The target is ribosomal RNA large subunit methyltransferase E from Acinetobacter baumannii.

Target sequence: MATRITNQKLSKSSRAWMREHLDDPFVKKAQKEGYRARAAYKLLEIQEKYKLIKPGMTVVDLGAAPGSWSQIAGKLVGSKGLVIASDILPMDALPDVTFLQGDFREEAVFEKLLNILNGRQVDIVISDMAPNTSGNRAVDQPRQIYLCELALDFAQKVLGPNGQFVVKVFQGAGFDEFRKQVVDSFDVLKTAKPAASRARSKEVFLVGQGRKKALQ

Starting minibinder: MTRQELVDFLEELYTTSEDDDETRMFYLLYQFYKHGGTDTTELRKAYEDNDDHARMFDLIAAIANALR

The predicted pose of the binder on its target:
Amino acid sequence: MATRITNQKLSKSSRAWMREHLDDPFVKKAQKEGYRARAAYKLLEIQEKYKLIKPGMTVVDLGAAPGSWSQIAGKLVGSKGLVIASDILPMDALPDVTFLQGDFREEAVFEKLLNILNGRQVDIVISDMAPNTSGNRAVDQPRQIYLCELALDFAQKVLGPNGQFVVKVFQGAGFDEFRKQVVDSFDVLKTAKPAASRARSKEVFLVGQGRKKALQ
Amino acid sequence: MTRQELVDFLEELYTTSEDDDETRMFYLLYQFYKHGGTDTTELRKAYEDNDDHARMFDLIAAIANALR
């Protein structure tokens, strides 16, 4: 056993746990390319396939911390675009990203986000929001679906006529009902399961393209 | 391990985790310790319902305490 004598107040299990986290190929790629989190590659895959985010767009990023999706959006929209990010967690600043910290379940935070937009139309809402998982699907699934419904409601209020919506959602109870709401709100609905997602995860991403007109 | 090394370790953890819940917990702890935090009691409440997250949280907190 190679002892870690110096400063080694860590248990052997703690060190094994650290090493296991470092072996994932997307982990190594994220570190190499300077993205804040592995979740970056989920959005990059969706973007490569569907070309959703373009120069000059206004993007709202819900559940943004630590900021990997905002990093990508900022690069894609460029200096003429705008990225507005929100999360209950703090987030280290990103160049040209406006950040609002708050709990999106609270009406006051929802209203602050609308006020920041000040009637400006949004081209795309992207959401990676999820509650902390309790480990009990009967509790977790309704909480997750609720956040998805809040994100869709926000998108319906702020998206322009050709607006787009990307939302993480977990398959299970309430998923089919939520998917129908997205189908009813957009001209096209696509479902993505990125390679960067864990194979055993029930997460998928719904991609709505072309917001239906207000008479919907 | 110094406090800065703990912060650097947490940055590596949140950057590299394959689990979104873990990423967010490690990022919260990263922010906390980066800004000189010492008492995790209130932060820990967010993870009390999940034994795996609570275990990881408590492991990080124990590491931080060992640095004193």

Every structure and outcome here reflects a computed view of the interface, not a laboratory measurement.

## Variant 1: position 26

Within the binder, the change of F to Y at position 26 is predicted to leave affinity about the same. F26 rests against target W17, whereas the tyrosine only grazes target M1. Binder F9 meanwhile moves from target M18 to W17, which may compensate. The starting design remains the current lead.

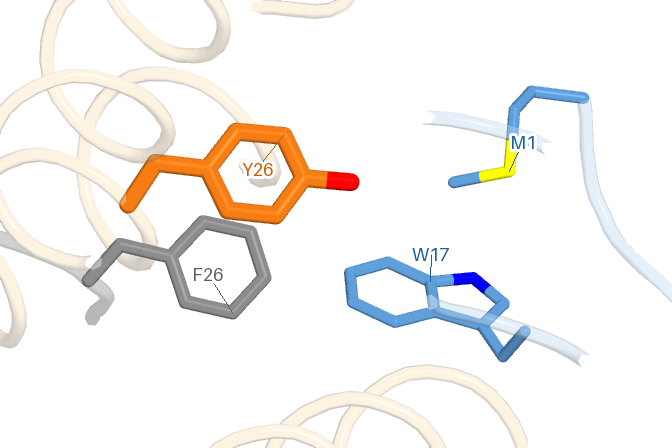
F to Y at position 26, with the old side chain in gray, the new one in orange, and target M1 and W17 in blue. Each close-up shows one of several predicted models, with close polar atoms joined by dashes; the text counts only contacts that most of the models share.

## Variant 2: positions 18, 31 and 50

Combining E to Y at position 18, Q to H at 31 and N to Q at 50 is predicted to reduce affinity sharply compared with the current lead. Y18 adds contacts with target H21, but H31 lacks the hydrogen bond to target D92, and Q50 trades target T133 and S134 for N132. The binder shifts, and its D19 loses a salt bridge to target R198. The damage cannot be assigned to any one mutation.

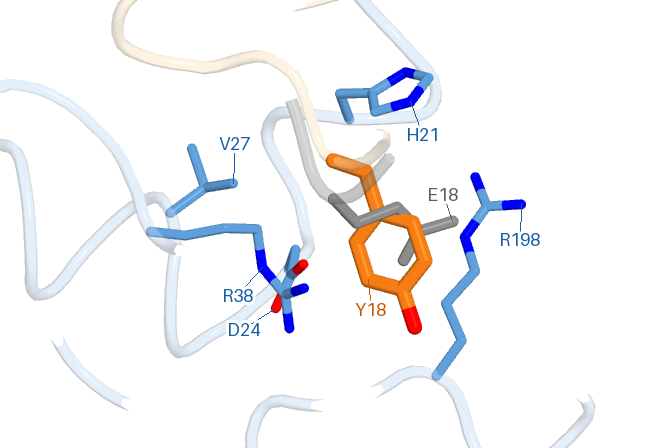
E to Y at position 18, with target H21, D24, R38 and R198.

## Variant 3: positions 12, 49 and 62

With E to I at position 12, D to E at 49 and A to D at 62 installed, the design is expected to prove a superior binder. I12 exchanges a hydrogen bond to target Q31 and contact with L22 for packing against target V27 and Q31. Where D49 lay against target S134, the longer glutamate reaches a salt bridge with R143. D62 only brushes target L10. Nonpolar packing and the new charge pair plausibly help, though the binder also repositions. All three mutations enter the current lead.

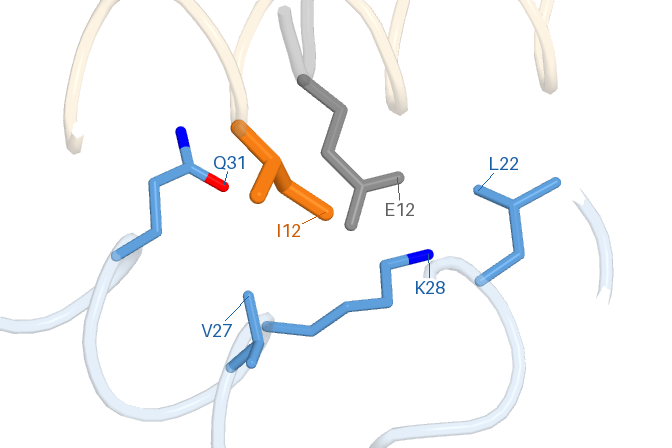
E to I at position 12, with target L22, V27, K28 and Q31.

## Variant 4: positions 15, 17 and 58

Within the binder, changing T to M at position 15, S to D at 17 and D to Y at 58 decreases predicted affinity. M15 keeps contact with target R36 and adds A30, while D17 makes only glancing contacts and Y58 none that persist. Binder F9 loses target W17 and H21, and binder M1 loses M18, so the cost may lie in weaker packing elsewhere.

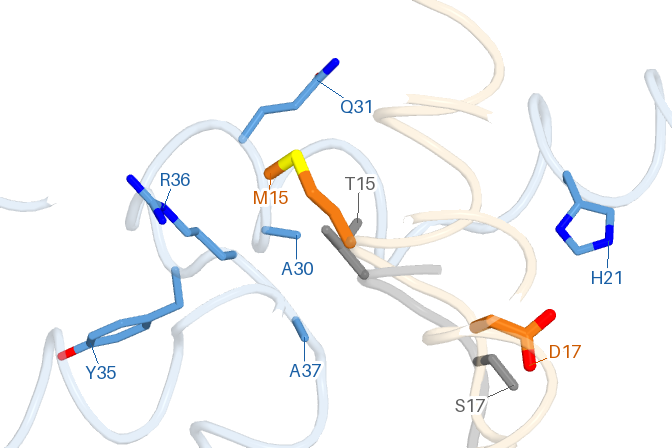
T to M at position 15 and S to D at 17, with target H21, A30 and R36.

## Variant 5: position 34

K to I at position 34, compared with the current lead, is predicted to reduce affinity. K34, on helix 2, forms a salt bridge with target D92, whereas isoleucine is uncharged and finds no lasting partner. The binder also shifts, taking I12 away from target V27 and Q31. Since this mutation stands alone, it is good reason to infer that the charge pair matters.

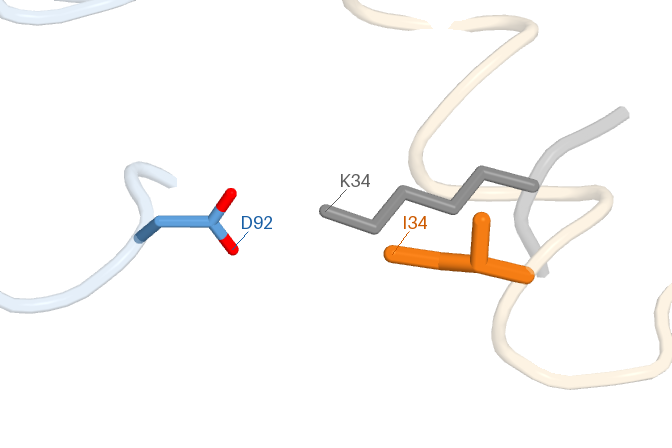
K to I at position 34, with target D92.

## Variant 6: positions 9, 19, 20 and 25

With F to D at position 9, D to W at both 19 and 20, and M to Y at 25, the design is expected to be a far inferior binder. It cannot be placed reliably on the target, so only the old contacts are informative. F9 sat among target W17, M18, H21 and L22, and M25 against N132. D19 paired with target R198, and D20 with K42 and K168. Charge in a greasy patch and bulky rings at basic sites are both plausible culprits.

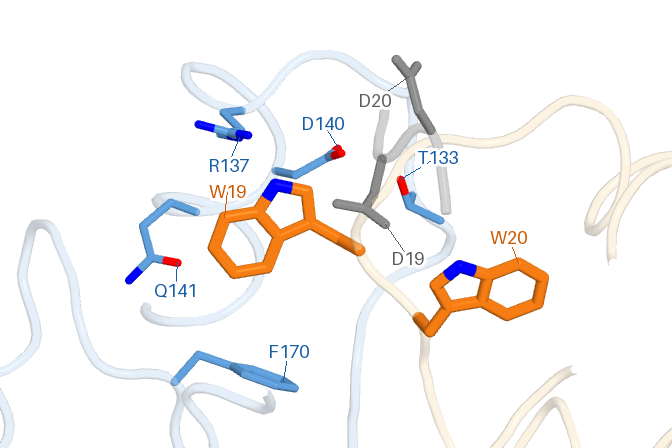
D to W at positions 19 and 20, with the old binder overlaid on the new pose and target T133, R137, D140, Q141 and F170 drawn.

## Variant 7: position 46

Within the binder, the change of A to K at position 46 slightly increases predicted affinity. Both residues, on helix 3, merely skim target N132, so the local contacts do not explain the gain. Farther away, binder Y14 picks up target R36 and T23 picks up P66, while other packing lapses. K46 is carried forward.

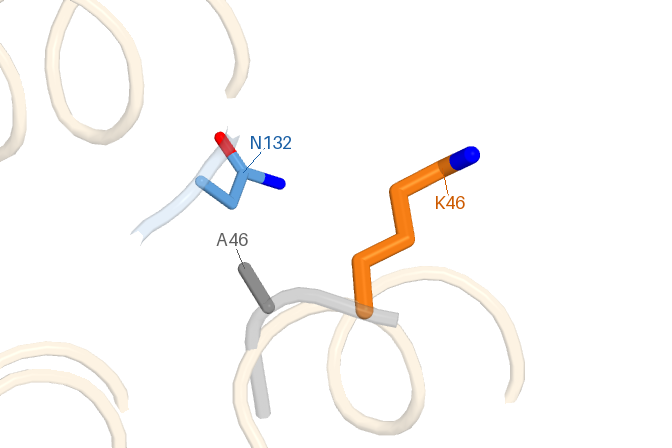
A to K at position 46, with target N132.

## Variant 8: positions 28 and 51

Pairing L to A at position 28 with D to P at 51 is predicted to preserve the affinity of the current lead. Alanine still reaches target L89, suggesting that leucine's bulk is unnecessary here. P51, at the start of helix 4, just brushes target S134, where aspartate had no stable contact. The current lead is unchanged.

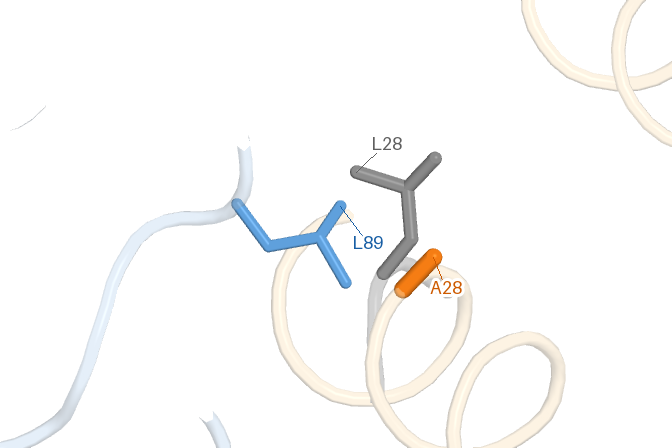
L to A at position 28, with target L89.

## Variant 9: positions 16, 17, 63 and 66

With T to Q at position 16, S to Q at 17, I to N at 63 and A to L at 66 installed, the design is expected to bind more weakly. The glutamines make hydrogen bonds to target L22 and H21, but helix 4 loses its hold. I63 had packed against target L10, W17 and M18, which polar asparagine does not reproduce, and L66 gives up alanine's contacts with target K9 and L10. The lost packing probably outweighs the new hydrogen bonds.

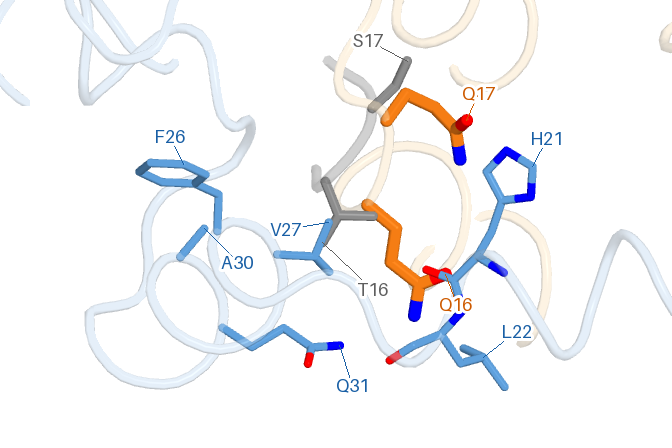
T to Q at position 16 and S to Q at 17, with target H21, L22, F26 and V27.

## Variant 10: position 21

Within the binder, changing D to S at position 21 does not appreciably alter modelled affinity. D21 packs against target T133 and hydrogen-bonds to it, while serine hardly reaches it. That bond looks dispensable, although new contacts between the binder's C-terminus and target Q8 could offset its loss. The current lead stays.

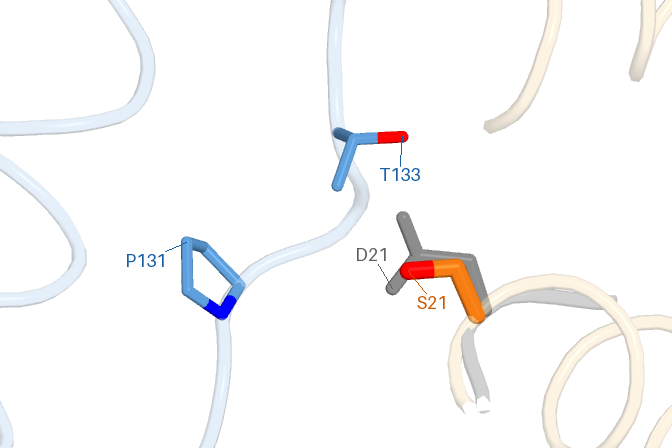
D to S at position 21, with target P131 and T133.

## Variant 11: positions 28 and 56

L to A at position 28 with M to K at 56, compared with the current lead, is predicted to enhance affinity slightly. A28 loosens the contact with target L89. K56 lies against target W17 as methionine did, presumably through its aliphatic stem, and binder K46 and Y47 gain contacts with target N132. A28 appeared earlier in a neutral pair, which hints at a role for K56 without isolating it. Both mutations are kept.

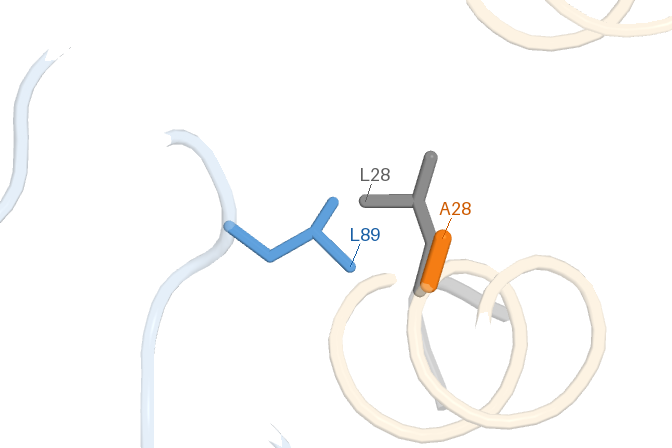
L to A at position 28, with target L89.

## Variant 12: positions 21, 26, 35 and 51

With D to S at position 21, F to Y at 26, H to K at 35 and D to P at 51, the design is expected to be a slightly superior binder. S21 eases away from target T133, and Y26 retains the ring contact with W17. K35 and P51 make faint new contacts with target P90 and S134. Hydrogen bonds return between binder T16 and target R38, and between binder N50 and target T133, perhaps explaining the small gain. This becomes the current lead.

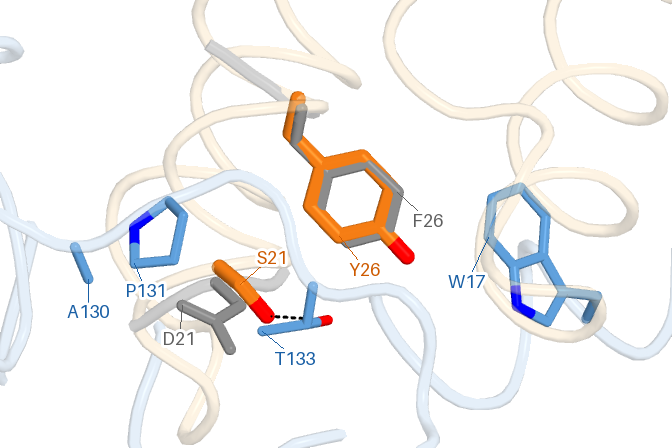
D to S at position 21 and F to Y at 26, with target W17, A130, P131 and T133.

## Variant 13: positions 1, 13, 31 and 56

Within the binder, changing M to Y at position 1, L to A at 13, Q to Y at 31 and K to M at 56 decreases predicted affinity. Y1 adds contact with target L10, and position 56 only skims target W17 either way. Alanine, however, loses L13's packing against target W17 and H21, and Y31 lies against target D92 without glutamine's hydrogen bond. Either loss could account for the decline.

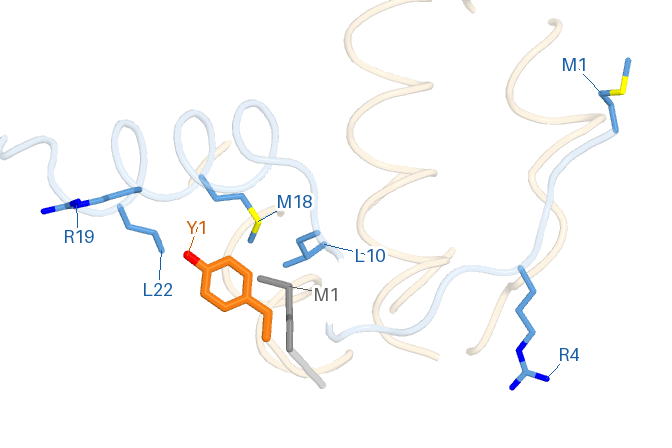
M to Y at position 1, with target L10, M18, R19 and L22.

## Variant 14: positions 14, 32 and 59

Together, Y to F at position 14, F to H at 32 and L to F at 59 are predicted to preserve affinity. F14 keeps target P66 but loses R36, and position 32 has no lasting contact either way. F59 gives up leucine's packing against target W17 and only grazes S14. These losses seem tolerable, perhaps because binder D19 regains its salt bridge to target R198. None of the mutations is kept.

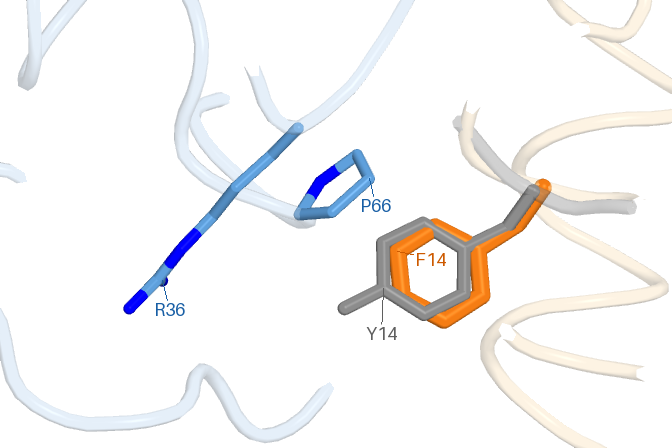
Y to F at position 14, with target R36 and P66.

## Variant 15: positions 20, 31, 46 and 53

With D to S at position 20, Q to W at 31, K to Q at 46 and H to L at 53 installed, the design is expected to prove an inferior binder. S20 replaces salt bridges to target K42 and K168 with a hydrogen bond to K168. W31 covers target P90, M91 and D92 but loses the hydrogen bond to D92. Q46 loses a backbone hydrogen bond to target N132, and position 53 remains peripheral. Several polar interactions weaken together, leaving the cause open.

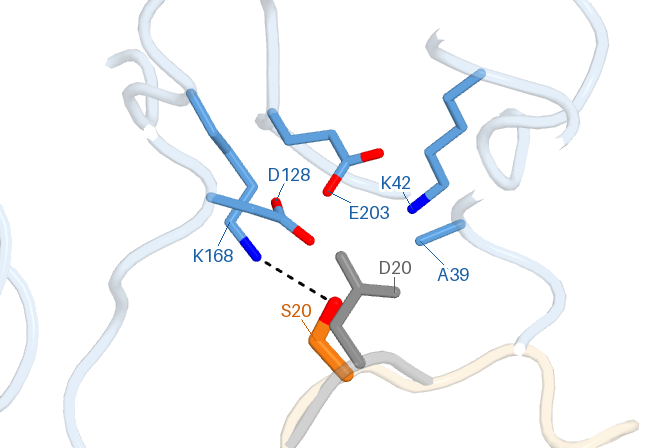
D to S at position 20, with target K42, D128, K168 and E203.

## Variant 16: position 21

Within the binder, the change of S to H at position 21 leaves computed affinity about the same. Serine scarcely met target T133, whereas histidine packs against A130 and T133 and hydrogen-bonds to the P131 backbone. Binder E18, however, loses its salt bridge to target R38, which may cancel any benefit. The current lead keeps serine.

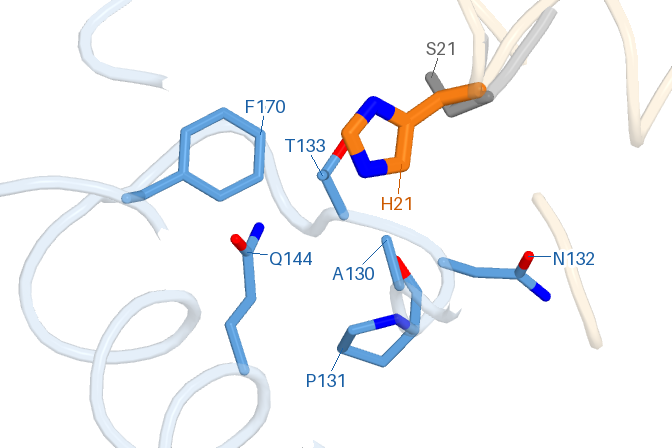
S to H at position 21, with target A130, P131 and T133.

## Variant 17: positions 17, 20, 31 and 46

Compared with the current lead, S to T at position 17, D to S at 20, Q to H at 31 and K to A at 46 are predicted to preserve affinity. T17 stays marginal beside target R38, and S20 again forgoes the salt bridges. This time, H31 retains the hydrogen bond to target D92 and A46 the backbone bond to N132. That suggests S20 alone does not explain variant 15. Aspartate here also sits near acidic target D128 and E203, so removing it may relieve repulsion as well as lose attraction. The current lead stands.

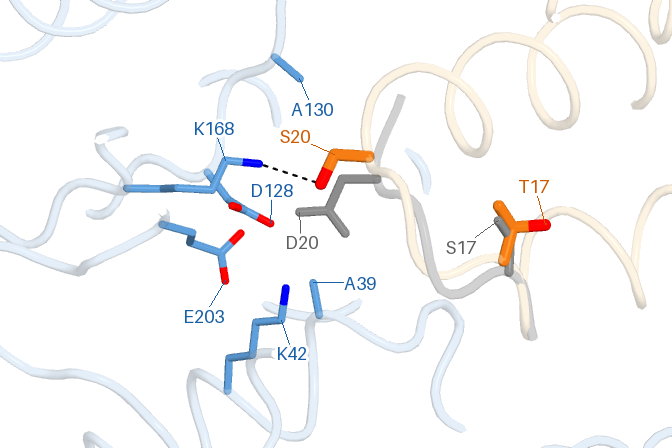
D to S at position 20 and S to T at 17, with target K42, D128, K168 and E203.

## Variant 18: position 59

With L to A at position 59 installed, the design is expected to be an equivalent binder. Alanine loses most of leucine's contact with target W17, while binder M1 and E5 gain packing elsewhere. Taken with the phenylalanine in variant 14, this suggests that position 59 tolerates a range of sizes. The mutation is not carried forward.

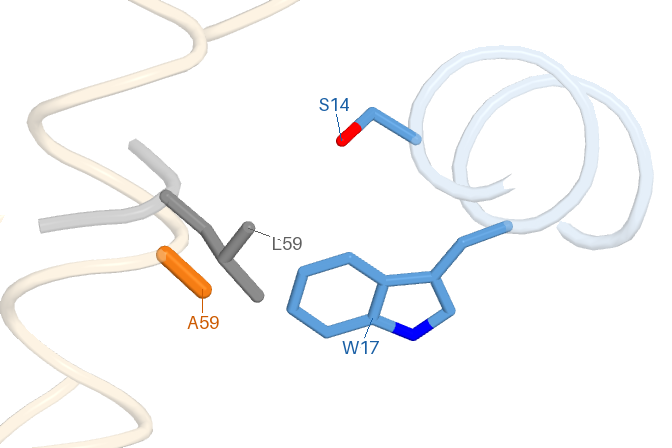
L to A at position 59, with target S14 and W17.

## The resulting design

The overall best is variant 12, which is predicted to bind far better than the start. It differs from it by I12, S21, Y26, A28, K35, K46, E49, P51, K56 and D62.

Final sequence: MTRQELVDFLEILYTTSEDDSETRMYYALYQFYKKGGTDTTELRKKYEENPDHARKFDLIADIANALR

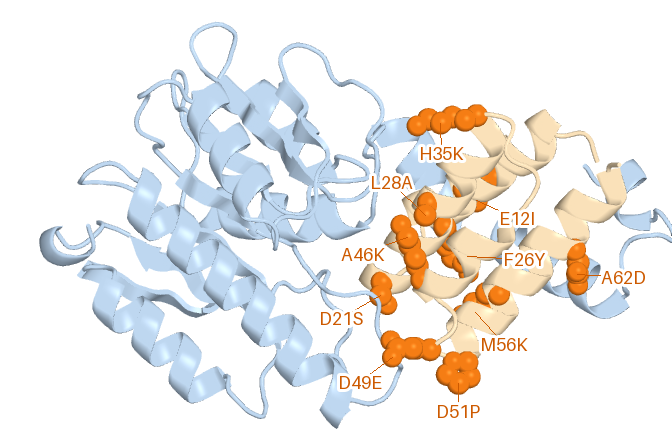
The whole final complex, with the target in pale blue, the binder in pale orange and the side chains that differ from the start as orange spheres.

## What this target wants

The predictions favor a nonpolar face against target L10, W17, M18, L22 and V27, supplied by binder F9, I12, L13 and I63, with an aromatic ring at 26. Variants that make 9 or 63 polar, or shrink 13, all fare worse, though always alongside other mutations.

They also favor polar partners for target D92. Lysine at binder position 34 has the clearest support. At 31, glutamine or histidine appears acceptable when the hydrogen bond survives, whereas tyrosine and tryptophan occur only in variants predicted to bind more weakly. Glutamate at 49, long enough to reach target R143, accompanies I12 and D62 in the clearest gain.

Binder positions 21, 28 and 59 are forgiving, and 20 can take aspartate or serine. The predictions argue against removing the charge at 34, thinning the nonpolar face or trading polar pairs for bulky rings, and they give no assurance that extra contacts alone will tighten binding.